Researcher: The target is an ANR family transcriptional regulator from Citrobacter, possibly just one domain of it: MKTLAQKMKEQGKMITERAASEERRGNYKTAQVFWLKSTEYPCSEANMHYRNVRADICQRRSQEVSE

The starting design is a 94-residue minibinder: MEEIRRAVESGDAEALVRLMRRLYEEIRRDPSLLESYARVFREIARSPSRRARRNARYGLDALDYLRMMLENGMAGSEEDIEAFLDFVRRIFRR

Predicted complex (target, then binder):
Amino acid sequence: MKTLAQKMKEQGKMITERAASEERRGNYKTAQVFWLKSTEYPCSEANMHYRNVRADICQRRSQEVSE
Amino acid sequence: MEEIRRAVESGDAEALVRLMRRLYEEIRRDPSLLESYARVFREIARSPSRRARRNARYGLDALDYLRMMLENGMAGSEEDIEAFLDFVRRIFRR
Repeated sequence: MKTLAQKMKEQGKMITERAASEERRGNYKTAQVFWLKSTEYPCSEANMHYRNVRADICQRRSQEVSE
Repeated sequence: MEEIRRAVESGDAEALVRLMRRLYEEIRRDPSLLESYARVFREIARSPSRRARRNARYGLDALDYLRMMLENGMAGSEEDIEAFLDFVRRIFRR
């Protein structure tokens, strides 16, 4: 049986996978939304830093393509 | 790997950053090396030395960051490398 904390970590991971998929497709606004949402879920310090960095990159790229 | 052990035991943050940059470049060319290096850090994390245990755990955090970059297919750009090194510097300097 998974604990609540473990379920939240897994949900956060699923959100990062969706964010990465959208980013690879060039959907930077959508990707940014998912990267930011993922930061609301527990994870390691490394993972949290990564999620914030990707959100920032997607934000800049979405402004280059469209608003 | 004696180079990794020496760097981890040294307490020299700049040596550790240089090590992690080199490991990043190697793992990009051969991703299977990531787990090999992780095993070395995990062995050192069992060291009687408090400094070595701490630095080995930091090394594992850096490899975890790199694993995420590779899994997401987002390694190799200048932004990716700079983000990795920024994280590495932060954790090794406390």

How does it sit?

Modeller: The prediction finds no reliable placement for this helical binder on the target. All structures and outcomes here reflect a model's picture of the interface rather than laboratory measurements.

Researcher: What does Tyr65Ala do, in the binder's fourth helix?

Modeller: Predicted affinity falls. The edit removes an aromatic ring, but neither version docks convincingly, so no lost contact can be named.

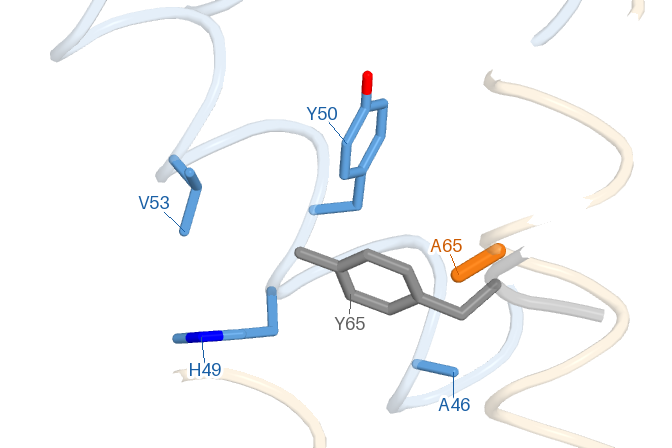
Binder edit Tyr65Ala near target His49 and Tyr50, with the old side chain gray, the new one orange and target residues blue. Throughout, dashed lines are the polar contacts of just the one model drawn; the discussion ignores those that don't recur across predictions.

Researcher: And Ala83Phe, in the fifth helix?

Modeller: It comes out behind the starting design in the prediction. The added bulk may be hard to accommodate, though the placement remains too uncertain to tell.

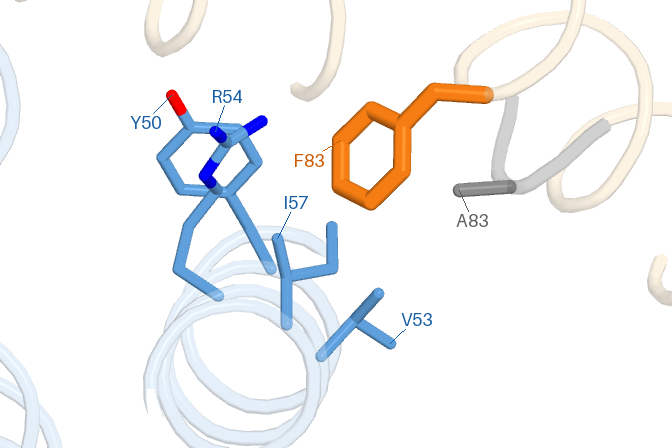
Ala83Phe with target Tyr50, Val53, Arg54 and Ile57.

Researcher: What about Phe87Gln, a turn further along?

Modeller: That is predicted to weaken binding. Trading a hydrophobic ring for a polar amide could cost packing, but there is no dependable pose to show it.

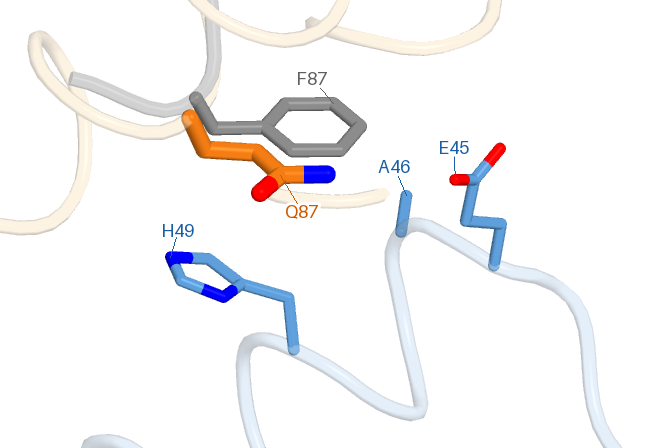
Phe87Gln with target Glu45, Ala46 and His49.

Researcher: How does Asp61Phe fare, in the fourth helix?

Modeller: Predicted affinity is about the same. Replacing the acid with a ring leaves the binder without a settled position.

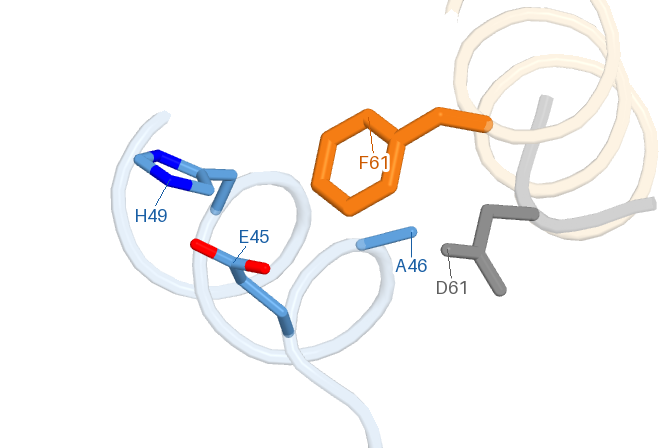
Asp61Phe with target Glu45, Ala46 and His49.

Researcher: And Glu71Ala, later in that helix?

Modeller: The prediction is essentially level. A negative charge goes, and the docking stays unresolved.

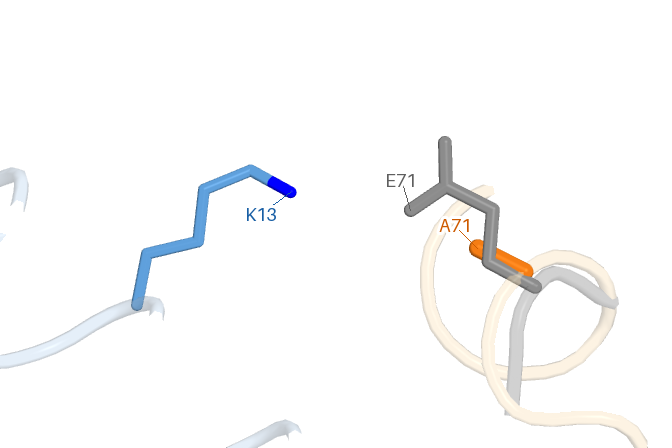
Glu71Ala with target Lys13.

Researcher: What happens with Asp80Arg, in the fifth helix?

Modeller: This candidate is predicted to bind more weakly. It reverses the charge, with no trustworthy contacts to interpret.

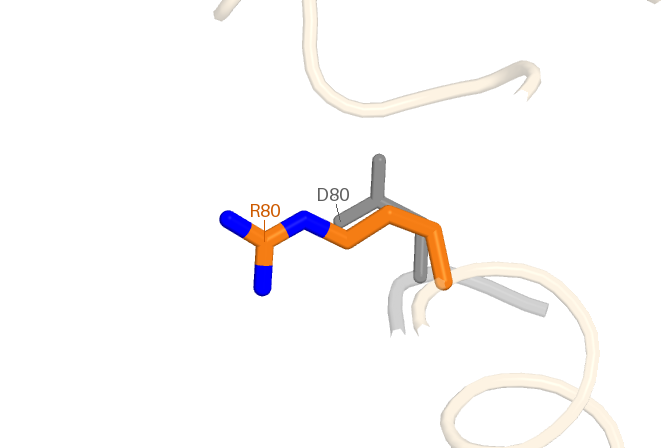
Asp80Arg, with the old binder laid onto the new pose and no target residue close enough to draw.

Researcher: And Asp80Ser at the same position?

Modeller: Predicted affinity falls here too, again without a clear pose. Since both a long cation and a small neutral residue do worse, the acid itself may be useful.

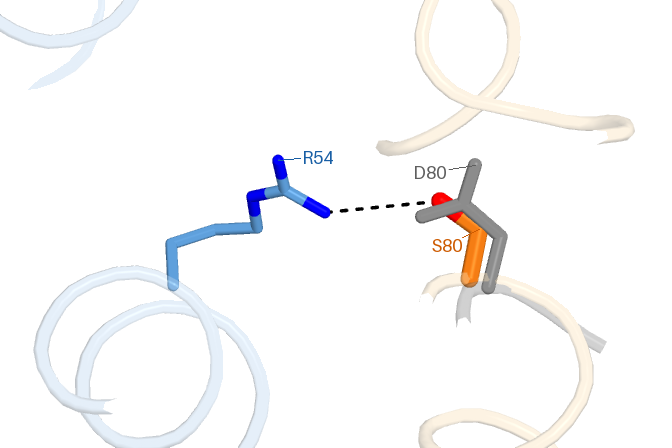
Asp80Ser with target Arg54.

Researcher: What about its neighbour, with Glu79Arg?

Modeller: Predicted binding hardly changes. With neither version firmly placed, this charge reversal says little about what the position needs. The starting design remains the current lead.

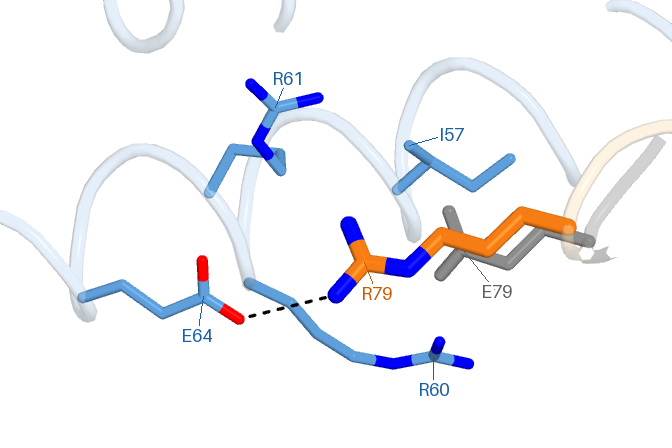
Glu79Arg with target Ile57, Arg60 and Arg61.

Researcher: What does Asp64Glu do, in the fourth helix?

Modeller: Predicted affinity rises sharply, and this candidate becomes the current lead. The binder now has a well-defined pose, in which its Glu64 hydrogen bonds to target Ser44, a loop residue, and rests against target Ala46. Glutamate keeps aspartate's charge but is one methylene longer, so the extra reach plausibly lets the carboxylate meet the serine while the stem lies on the alanine.

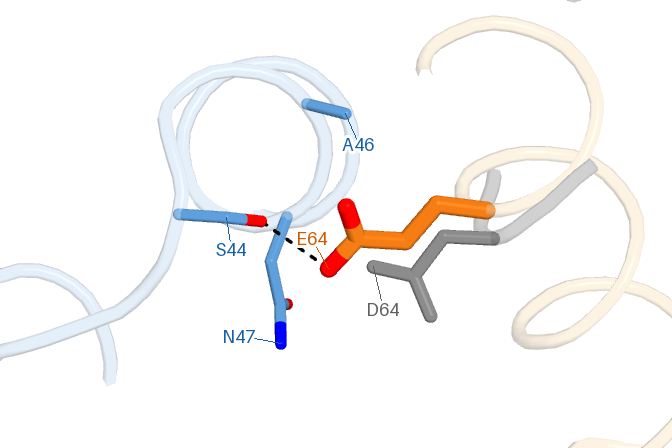
Asp64Glu with target Ser44, Ala46 and Asn47.

Researcher: On that background, how is Ile91Met, in the fifth helix?

Modeller: It is predicted to bind about as well as the current lead, and is not kept. Neither hydrophobic side chain makes lasting contact with the target.

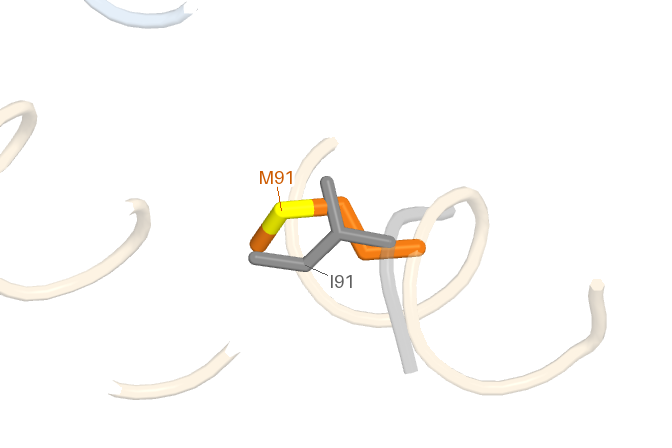
Ile91Met, with no target residue close enough to draw.

Researcher: And Glu79Gln?

Modeller: It is predicted to destabilize the complex severely. In the current lead, binder Glu79 lies against target Ile57 and forms salt bridges with target Arg60 and Arg61. Glutamine has nearly the same shape but no charge, and manages only a hydrogen bond to Arg61. Charge pairing therefore seems important in this pose. Arginine was probably tolerated earlier because that design had no settled interface to lose.

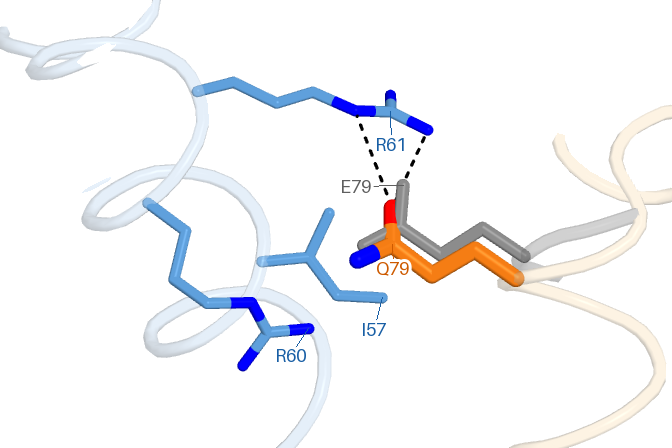
Glu79Gln with target Ile57, Arg60 and Arg61.

Researcher: What about Asp61Ala?

Modeller: It comes out ahead in the prediction and is carried forward alongside Glu64. Both side chains merely graze target Ala46, so the contacts do not explain the gain. Alanine favors helices more than aspartate does, which might steady the fourth helix. Removing the acid may not be the whole story, since phenylalanine made no difference, although that was before the binder had a defined pose.

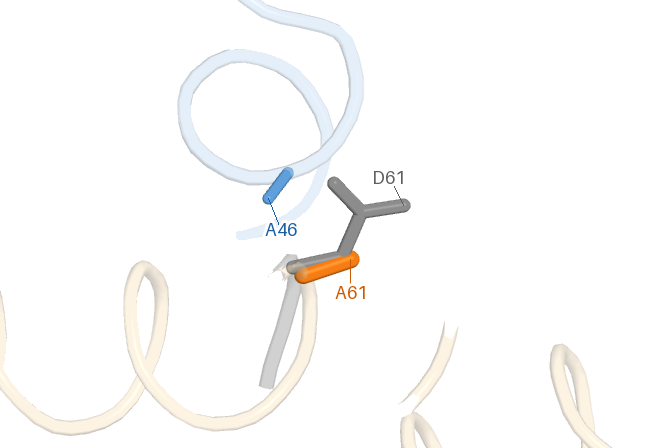
Asp61Ala with target Ala46.

Researcher: How does Met68Asn fare, in the same helix?

Modeller: This candidate is predicted to bind more tightly and takes over as the current lead. Methionine simply packed against target Asn47 and Tyr50. Asparagine still touches Tyr50, adds a backbone hydrogen bond with it, and hydrogen bonds to Asn47. Binder Glu64 also gains packing and a hydrogen bond with Asn47. The shorter, polar side chain appears to let a hydrogen-bond network form around that target residue.

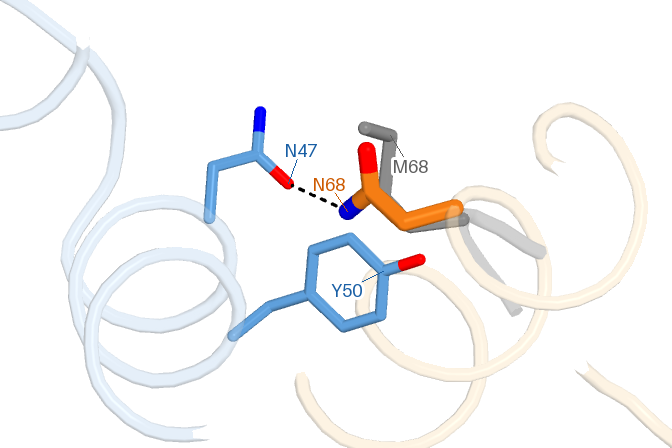
Met68Asn with target Asn47 and Tyr50.

Researcher: Does Ile91Met behave differently on this background?

Modeller: Predicted affinity again stays roughly level. Neither residue engages the target consistently, and isoleucine stays.

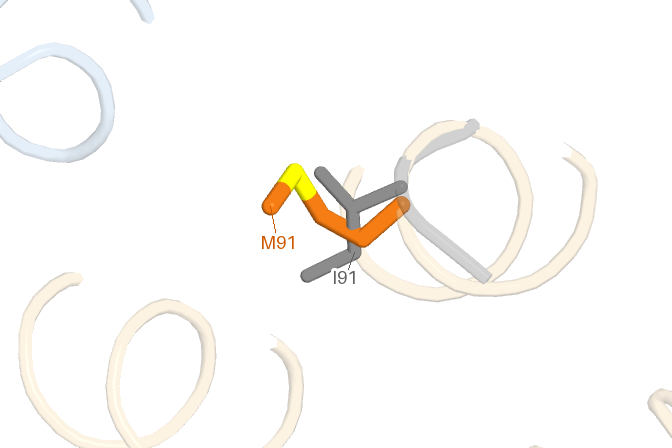
Ile91Met on this background, with no target residue near enough to draw.

Researcher: What does Tyr65Ser do?

Modeller: Predicted affinity falls steeply. Binder Tyr65 nestles against target His49 and Tyr50, and with serine the prediction can no longer place the binder reliably. Alanine also did worse here, which suggests that the large ring supplies packing that small side chains cannot, even with a hydroxyl.

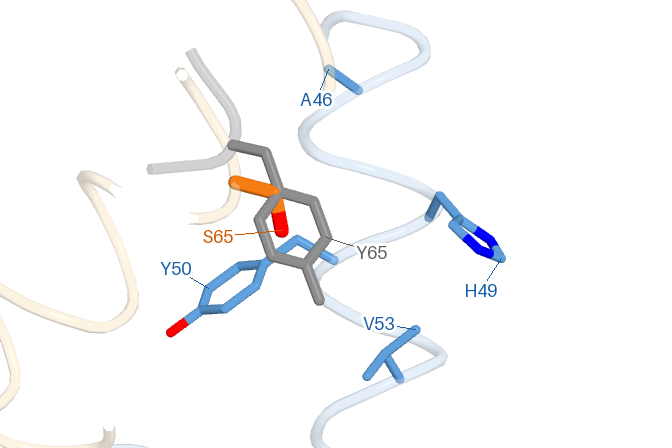
Tyr65Ser with target Ala46, His49, Tyr50 and Val53.

Researcher: And Met74Ala, in the loop between the fourth and fifth helices?

Modeller: It is predicted to weaken binding. Methionine reaches across target Ala20, Glu23 and Arg54, whereas alanine only brushes target Tyr50 and Arg54. Binder Asn72 also loses its backbone hydrogen bond with target Arg24. The long, flexible side chain probably fills space there and helps hold the neighbouring residues in place.

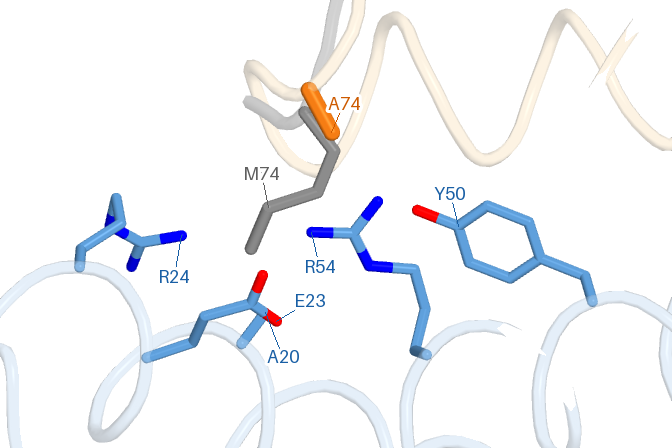
Met74Ala with target Ala20, Glu23, Arg24, Tyr50 and Arg54.

Researcher: Which design is best overall?

Modeller: The one carrying Asp61Ala, Asp64Glu and Met68Asn, which has a well-defined interface and is predicted to bind far more tightly than the start: MEEIRRAVESGDAEALVRLMRRLYEEIRRDPSLLESYARVFREIARSPSRRARRNARYGLAALEYLRNMLENGMAGSEEDIEAFLDFVRRIFRR

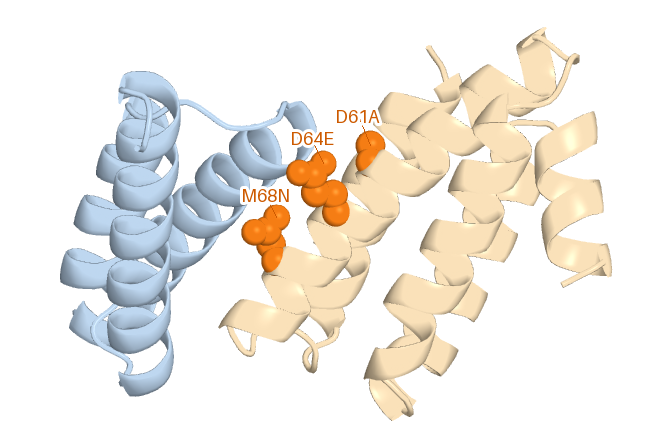
The whole final complex, with the target pale blue, the binder pale orange and side chains that differ from the start as orange spheres.

Researcher: So what does this target want from a binder?

Modeller: The predictions favor polar partners for target Ser44 and Asn47, supplied by a long acid at binder position 64 and a short amide at 68. Alanine suits nearby position 61.

Around target His49 and Tyr50 they favor bulky packing. Binder Tyr65 touches both, Met69 and Asn72 meet Tyr50, and Phe87 covers Ala46 and His49, with Arg90 also against His49. Binder Met74 extends the packing toward target Ala20, Glu23 and Arg54.

They also favor acids facing the target's arginines: binder Glu79 for Arg60 and Arg61, and binder Asp80 for Arg54. Binder Arg94 pairs with target Glu45, though positions 69, 72, 90 and 94 are untested.

The predictions argue against shrinking binder Tyr65 or Met74, or removing the charge from Glu79. More tentatively, since that evidence comes from designs with no clear pose, they also disfavor a bulky residue at 83, a polar one at 87 and loss of the acid at 80.